Designing a minibinder against a bacterial acylphosphatase

Target, bacterial acylphosphatase: MLIARHYVIAGRVQGVGFRYFVEGAAAREGVHGWVRNLPDGRVEAHIEGDADAVERVEAALRRGPSSSRVEDVVVDEQRPTGRPTGFTIR

Starting binder: MEEEEEREEEREELRRIVIRLFNAVKLYARVRDEERMEELVDMIWDLDKELKELKFDEEEVDREMEEVKRENRESSSSSSSSSRRRR

Structure prediction before any mutation:
Amino acid sequence: MLIARHYVIAGRVQGVGFRYFVEGAAAREGVHGWVRNLPDGRVEAHIEGDADAVERVEAALRRGPSSSRVEDVVVDEQRPTGRPTGFTIR
Amino acid sequence: MEEEEEREEEREELRRIVIRLFNAVKLYARVRDEERMEELVDMIWDLDKELKELKFDEEEVDREMEEVKRENRESSSSSSSSSRRRR
């Protein structure tokens, strides 16, 4: 089942590595979308793909690396585009 | 003069760290074992910590990463960092 979700992630998560971590997770699970750092220190992402794959990426985002502190994840369901756009860093 | 040598050393250090980051992310995307995945995630974050400690900003790292990715795809050719056809 194809789904799309939009994320805003807060906590001690902003750094170059978090975006590349998300890129790696997306590549691993075969989802499409993008990730970027927001000026206010949060991280914003759009992830679209198979429901199980999106769920696995989302779990990775919430857990983060052992040294990070993800404090809040705001998730909004989106209408999937259905296009295999790849995953980009903005 | 000393500033130019210091900047060259910084660029070389940036490149070494970015190559390690590229390889770690590439492996993370392929591995199936959860213990290996966790080790690679920790490595990615250790490399990010190194980048912050050396005060490399997001744009410098992204530019260098694009060069590393391009070199990985091609054995002998390159291009610059803008959007679309121009960089």
């Amino acid at each position: 089942m194809l789904i799309a979700r939009h994320y805003v992630i807060a906590g001690r998560v902003q750094g170059v590595g978090f975006r590349y971590f998300v890129e790696g997770a997306a590549a691993r699970e075969g989802v499409h979308g993008w990730v970027r750092n927001l000026p206010d220190g949060r991280v914003e992402a759009h992830i679209e793909g198979d429901a199980d794959a999106v769920e696995r990426v989302e779990a990775a985002l919430r857990r983060g690396p052992s040294s990070s502190r993800v404090e809040d994840v705001v998730v909004d369901e989106q209408r999937p585009t259905g296009r295999p756009t790849g995953f980009t860093i903005r | 003069m000393e500033e130019e040598e210091e900047r060259e050393e910084e660029r070389e250090e940036l490149r070494r760290i970015v190559i390690r980051l590229f390889n770690a992310v590439k492996l993370y995307a392929r591995v199936r074992d959860e213990e290996r995945m966790e080790e690679l995630v920790d490595m990615i974050w250790d490399l990010d910590k190194e980048l912050k400690e050396l005060k490399f900003d997001e744009e410098e790292v992204d530019r260098e990463m694009e060069e590393v990715k391009r070199e990985n795809r091609e054995s002998s050719s390159s291009s610059s960092s803008s959007s679309r056809r121009r960089r």

All structures and outcomes here are predictions from a structural model, plausible but not verified by experiment.

1. The first variant carries E58M/D62E and is predicted to bind far more loosely than the baseline, the best design so far. In the starting binder, E58 and D62 of helix 3 both form salt bridges with target R19, and they hydrogen-bond to target N37 and Y20, respectively. Methionine removes one charge, and glutamate extends the other by a carbon. The variant has no reliable pose, so either mutation could be responsible.

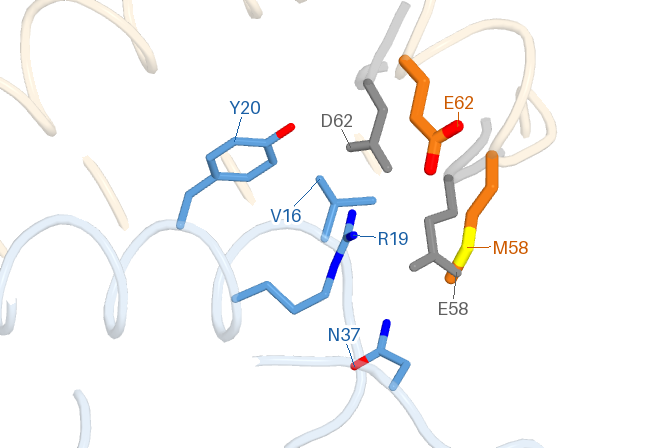
E58M/D62E laid onto the baseline pose near target V16, R19, Y20 and N37, with old side chains gray, new ones orange and target residues blue. Throughout, dashed lines are the polar contacts of just the one model drawn; the text follows the consensus of the predictions, so the two can differ.

2. R30E/V41A is flagged for a possible affinity gain and becomes the baseline. Binder position 30 makes no steady target contact with either side chain. In helix 2, A41 packs against target F21 and P65 just as valine did. Binder A29, D42 and I44 gain packing on target R28, S66 and F21, respectively, while binder E58 loses target R19. The smaller alanine may let the helices settle closer, but the charge reversal could also contribute.

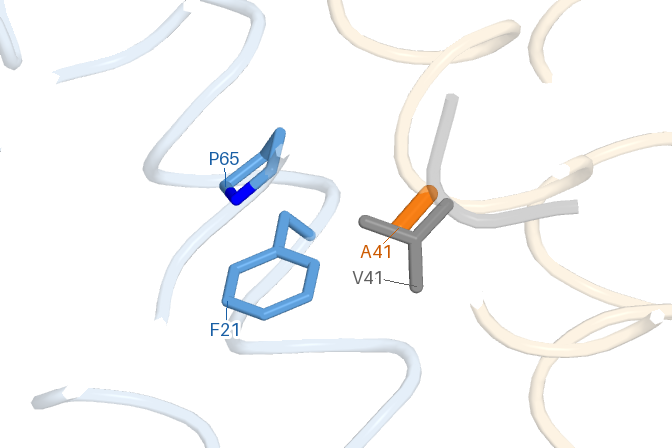
V41A beside target F21 and P65.

3. Once R32L/E34D is made, the binder is expected to grip far more loosely than the baseline. Binder R32, in a loop, rests against target R28 despite their like charges, and binder E34 in helix 2 pairs with target R63. Leucine would remove the repulsion, but the shorter aspartate may not reach its partner. No credible complex emerges to separate these effects.

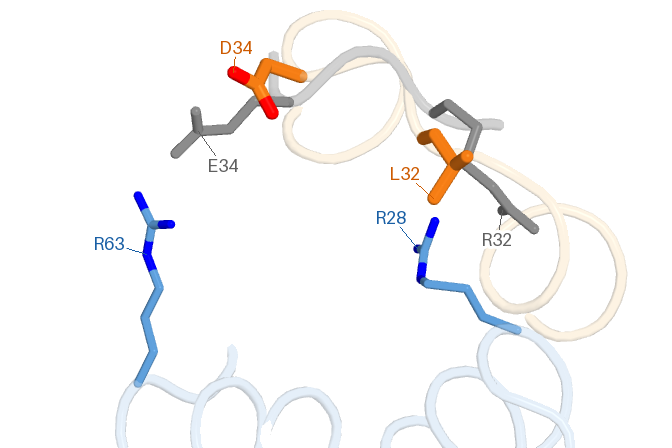
R32L/E34D laid onto the baseline pose near target R28 and R63.

4. With Y28D/M65T, the model gives a far looser binder than the baseline. Binder Y28 in helix 1 covers target F21, G24 and A25 and makes a backbone hydrogen bond with target R28. Binder M65 in helix 3 lies against target Y20. Both replacements are smaller and more polar, so lost hydrophobic packing is a likely reason that no dependable pose is found.

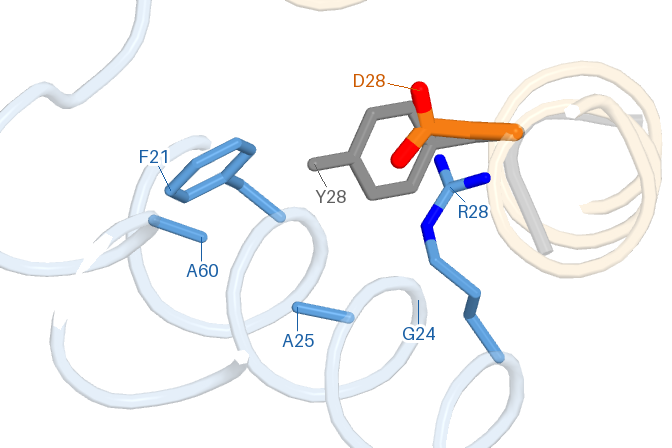
Y28D laid onto the baseline pose near target F21, G24, A25, R28 and A60.

5. For E58D, the forecast is little change in affinity, and the baseline stays. The binder's glutamate packs on target G15 and V16 and hydrogen-bonds to target N37. Aspartate keeps V16 and N37, gives up G15 and adds a salt bridge with target R19. The exchange appears to be roughly even.

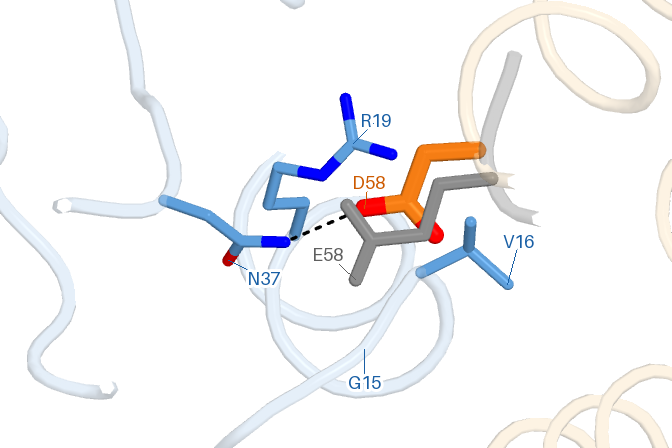
E58D among target G15, V16, R19 and N37.

6. After D42W, the predicted grip is far looser than the baseline's. Binder D42 in helix 2 hydrogen-bonds to both the side chain and the backbone of target S66. Tryptophan cannot accept hydrogen bonds as a carboxylate does, and it is probably too bulky for this spot against the target loop. The model cannot place the variant with confidence.

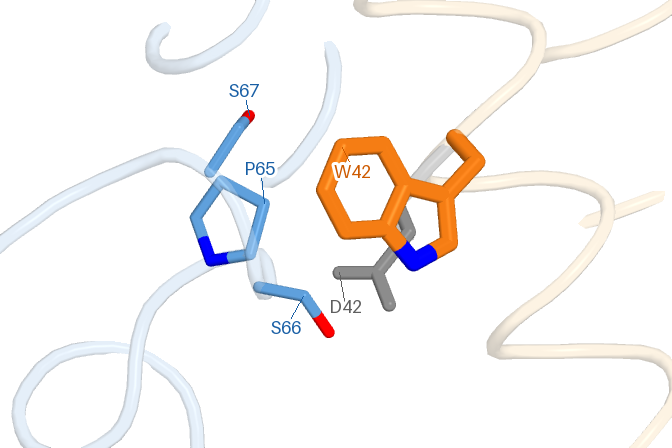
D42W near target P65, S66 and S67.

7. W45S yields a binder predicted to be tighter than the baseline, and it is carried forward. The tryptophan in helix 2 touches target R12, V13, G17, F18, P65, S67 and S68. Serine trades this packing for hydrogen bonds to target S67 and the backbone of target V16. Binder D48 gains contact with target Y20, and binder E58 recovers its salt bridge with target R19, although binder Y28, A41 and D42 each lose a contact. A small hydroxyl seems to suit the polar groups of these loops better than a large ring, however much surface the ring touches.

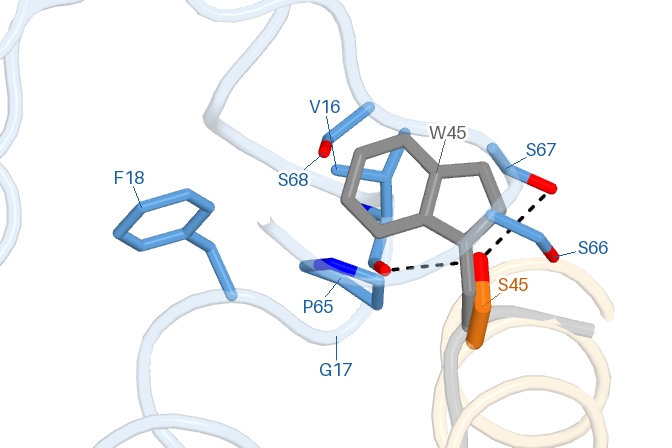
W45S among target V16, G17, F18, P65, S66, S67 and S68.

8. S81G registers as probably neutral for affinity and is not kept. This position lies near the binder's C-terminus, where neither serine nor glycine has a steady contact with the target. Removing the hydroxyl therefore leaves little for the interface to gain or lose.

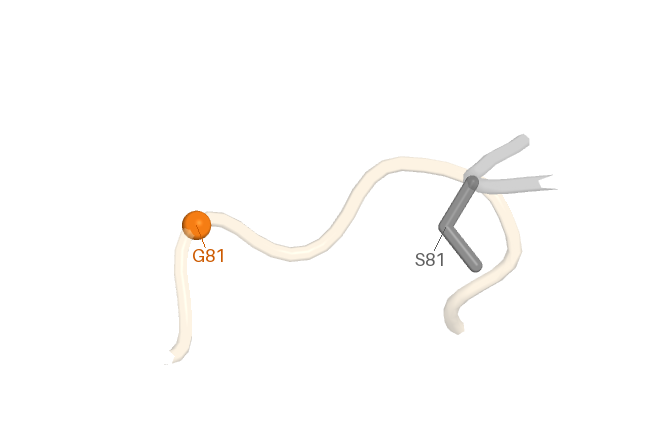
S81G, with the old binder laid onto the new pose and no target residue close enough to draw.

9. With L21N in place, the binder is expected to hold the target far more loosely than the baseline does. Binder L21 in helix 1 packs against the ring of target Y20. Asparagine is similar in size but polar, and it favors helices less. The variant lacks a trustworthy pose, which suggests that this position needs a hydrophobic side chain.

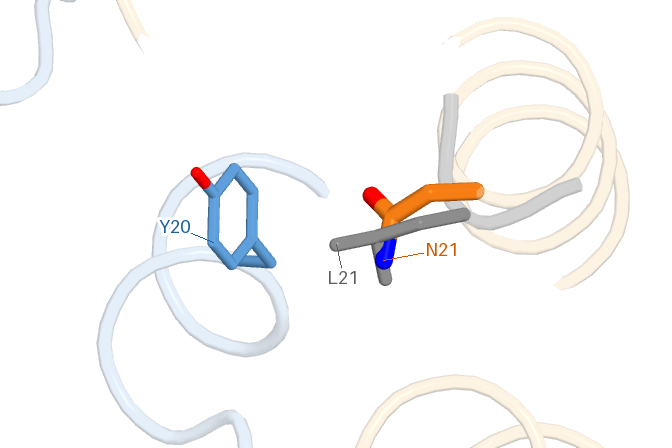
L21N beside target Y20.

10. Evaluating Y28F/D48A gives a far looser predicted binder than the baseline. Phenylalanine retains the ring with which binder Y28 covers target F21, G24 and A25, dropping only the hydroxyl. Alanine removes the carboxylate of binder D48 in helix 2, which hydrogen-bonds to the backbone of target V16 and G17. That looks like the more drastic change, but neither is tested alone and the pair has no convincing pose.

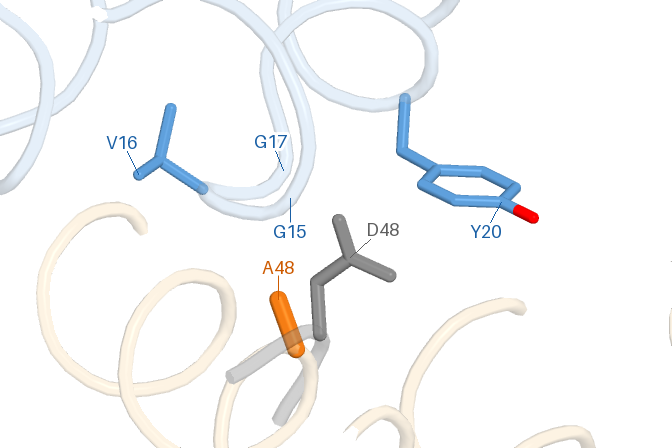
D48A laid onto the baseline pose near target G15, V16, G17 and Y20.

11. Y28H/A29S is flagged for a large predicted loss of affinity. Binder H28 keeps target F21 and G24 and the backbone bond to target R28, but no longer reaches target A25. Binder position 29 shifts from target A27 and R28 to G24. Binder V25 gains target E23, while binder V31 loses its backbone bond to target R28 and binder M65 leaves target Y20. The two more polar side chains apparently seat helix 1 less well.

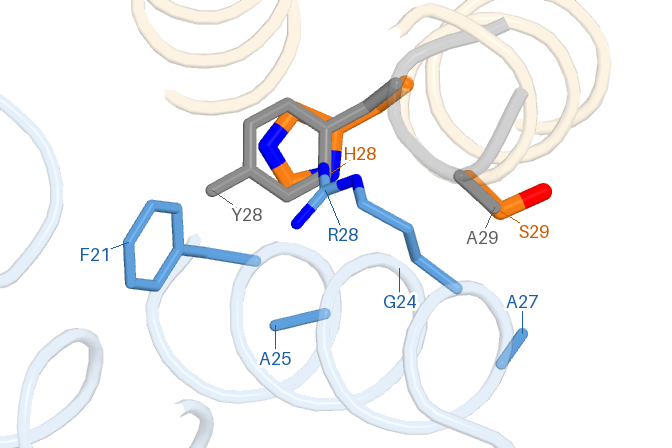
Y28H/A29S against target F21, G24, A25, A27 and R28.

12. Once Y28L/A29S is introduced, the modelled grip is looser than the baseline's. Binder L28 packs on target F21 and G24 but loses A25 and the backbone bond to R28, while binder S29 touches target G24 and A27. Binder D62 and M65 both lose target Y20. This variant differs from the previous one only at position 28, so its milder decline suggests that the patch prefers hydrophobic leucine to histidine.

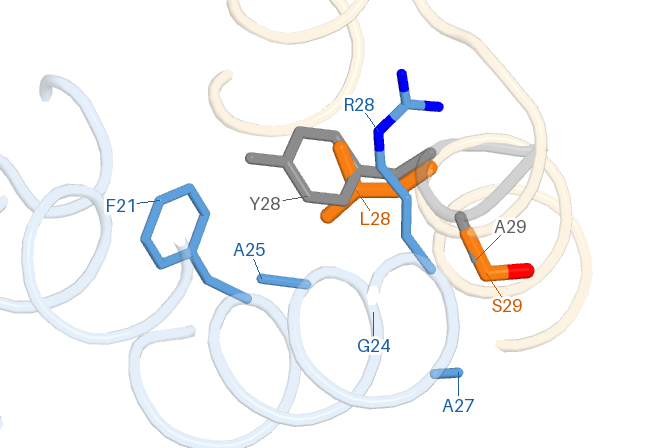
Y28L/A29S against target F21, G24, A25, A27 and R28.

13. The K49M/E58D variant is computed to be a tighter binder than the baseline, and it takes its place. In helix 2, binder K49 hydrogen-bonds to target S67, whereas M49 packs on the nonpolar target V16. Binder D58 preserves the salt bridge with target R19 and the hydrogen bond to target N37. Binder V61 gains target Y20 as binder D48 loses it, and binder R32 no longer crowds the like charge of target R28. The earlier neutrality of E58D points toward methionine as the source of the gain, but that test preceded W45S and does not settle the matter.

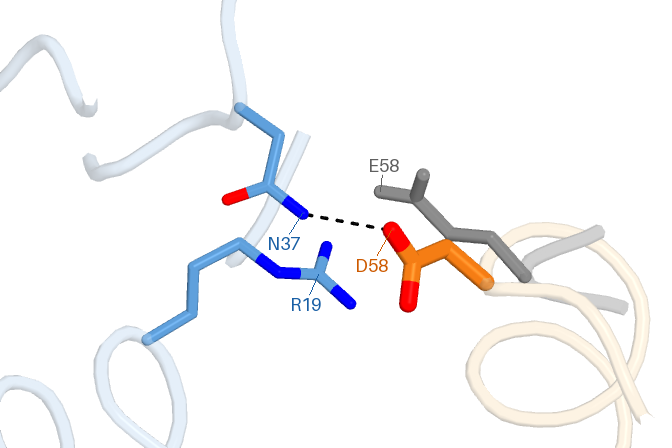
E58D beside target R19 and N37.

14. For V25P/S45V, the forecast is a large drop in affinity. Binder V25 packs on target Y20, and a proline here is likely to distort helix 1. Valine at binder position 45 removes the hydroxyl available to target S67 and the V16 backbone. Either change could explain why the model finds no reliable pose.

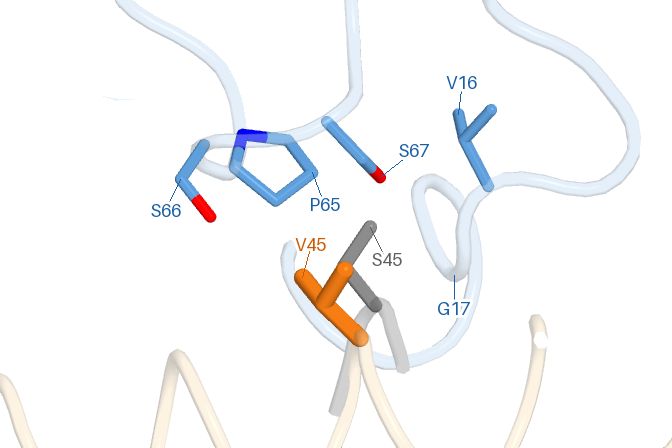
S45V near target V16, G17, P65, S66 and S67.

15. After I44R/D48K, the binder is predicted to grip far more loosely than the baseline. Binder I44 fits against target G17, Y20 and F21, and binder D48 hydrogen-bonds to the backbone of target G17. The mutations put a charge into hydrophobic packing and replace an acceptor with a donor, both near the positive target R19. No confident placement results, and the two effects cannot be separated.

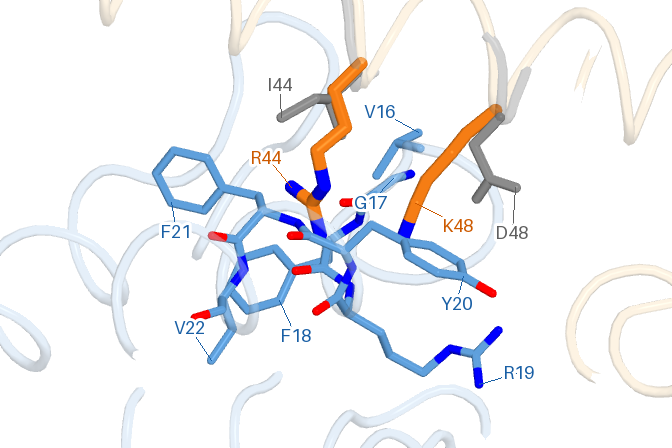
I44R/D48K laid onto the baseline pose near target V16, G17, F18, R19, Y20, F21 and V22.

16. D42G/M65I produces a looser predicted binder than the baseline. Binder G42 only grazes target S66, where aspartate made a hydrogen bond, while binder I65 still packs on target Y20. Binder M49 loses target V16, binder V61 loses target Y20, and the salt bridge from binder D58 to target R19 breaks. The interface seems to shift, though either mutation could be the cause.

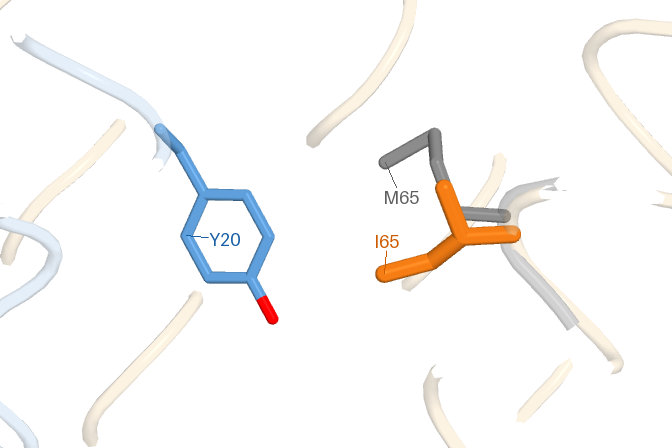
M65I beside target Y20.

17. Y28L/D42N is flagged for a possible affinity loss and is not kept. Binder N42 maintains the hydrogen bond to target S66. Binder L28 keeps target F21 and G24 and the backbone bond to R28, but again misses A25. Binder V31 loses its bond to target R28, and binder R32 moves back against that like charge. Reduced coverage by leucine is a plausible cause, but so is the loss of the aspartate's charge.

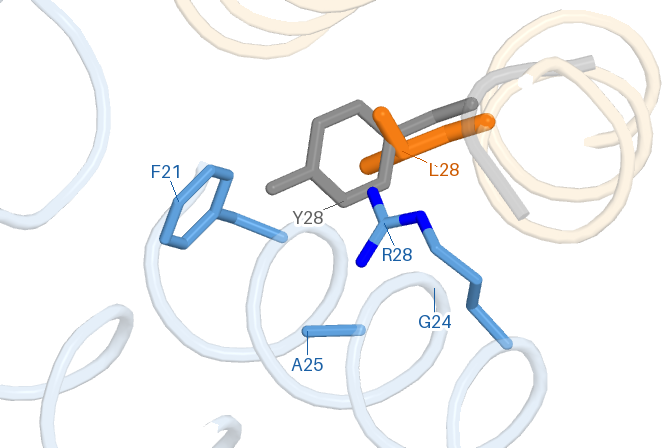
Y28L against target F21, G24, A25 and R28.

The best design comes from variant 13. It carries R30E/V41A/W45S/K49M/E58D and is predicted to bind far better than the starting binder, with a confidently modelled interface.

Final binder: MEEEEEREEEREELRRIVIRLFNAVKLYAEVRDEERMEELADMISDLDMELKELKFDDEEVDREMEEVKRENRESSSSSSSSSRRRR

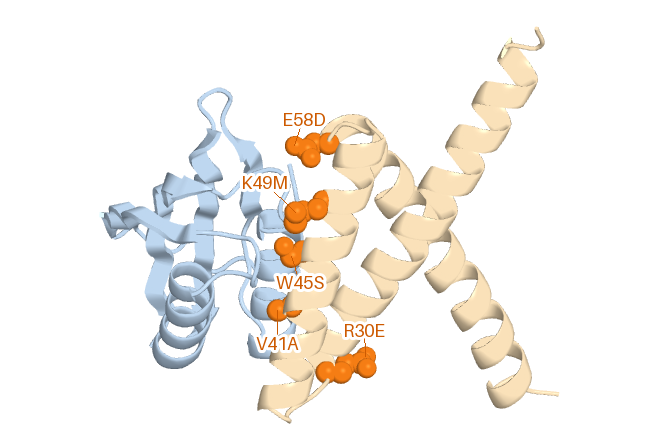
The final complex, with the target pale blue, the binder pale orange and side chains that differ from the start shown as orange spheres.

The predictions favor a hydrophobic center around target Y20 and F21, supplied by binder L21, V25, I44, V61, M65 and a small A41. Tyrosine is the preferred residue at binder position 28, where it spans target F21, G24 and A25, with binder A29 alongside.

Against the target's loops, the model favors compact hydrogen-bonding side chains: binder D42 for target S66, binder S45 for target S67 and the V16 backbone, and binder D48 for the target G17 backbone. Binder M49 adds packing on target V16. Acids at binder positions 58 and 62 pair with target R19, with either length tolerated at 58, and binder K69 pairs with target E23.

The predictions argue against tryptophan at binder positions 42 and 45 and asparagine at 21. On the less direct evidence of paired mutations, they also discourage polar or charged replacements in the hydrophobic center, proline in helix 1, and removal of the acids facing target R19 and the G17 backbone.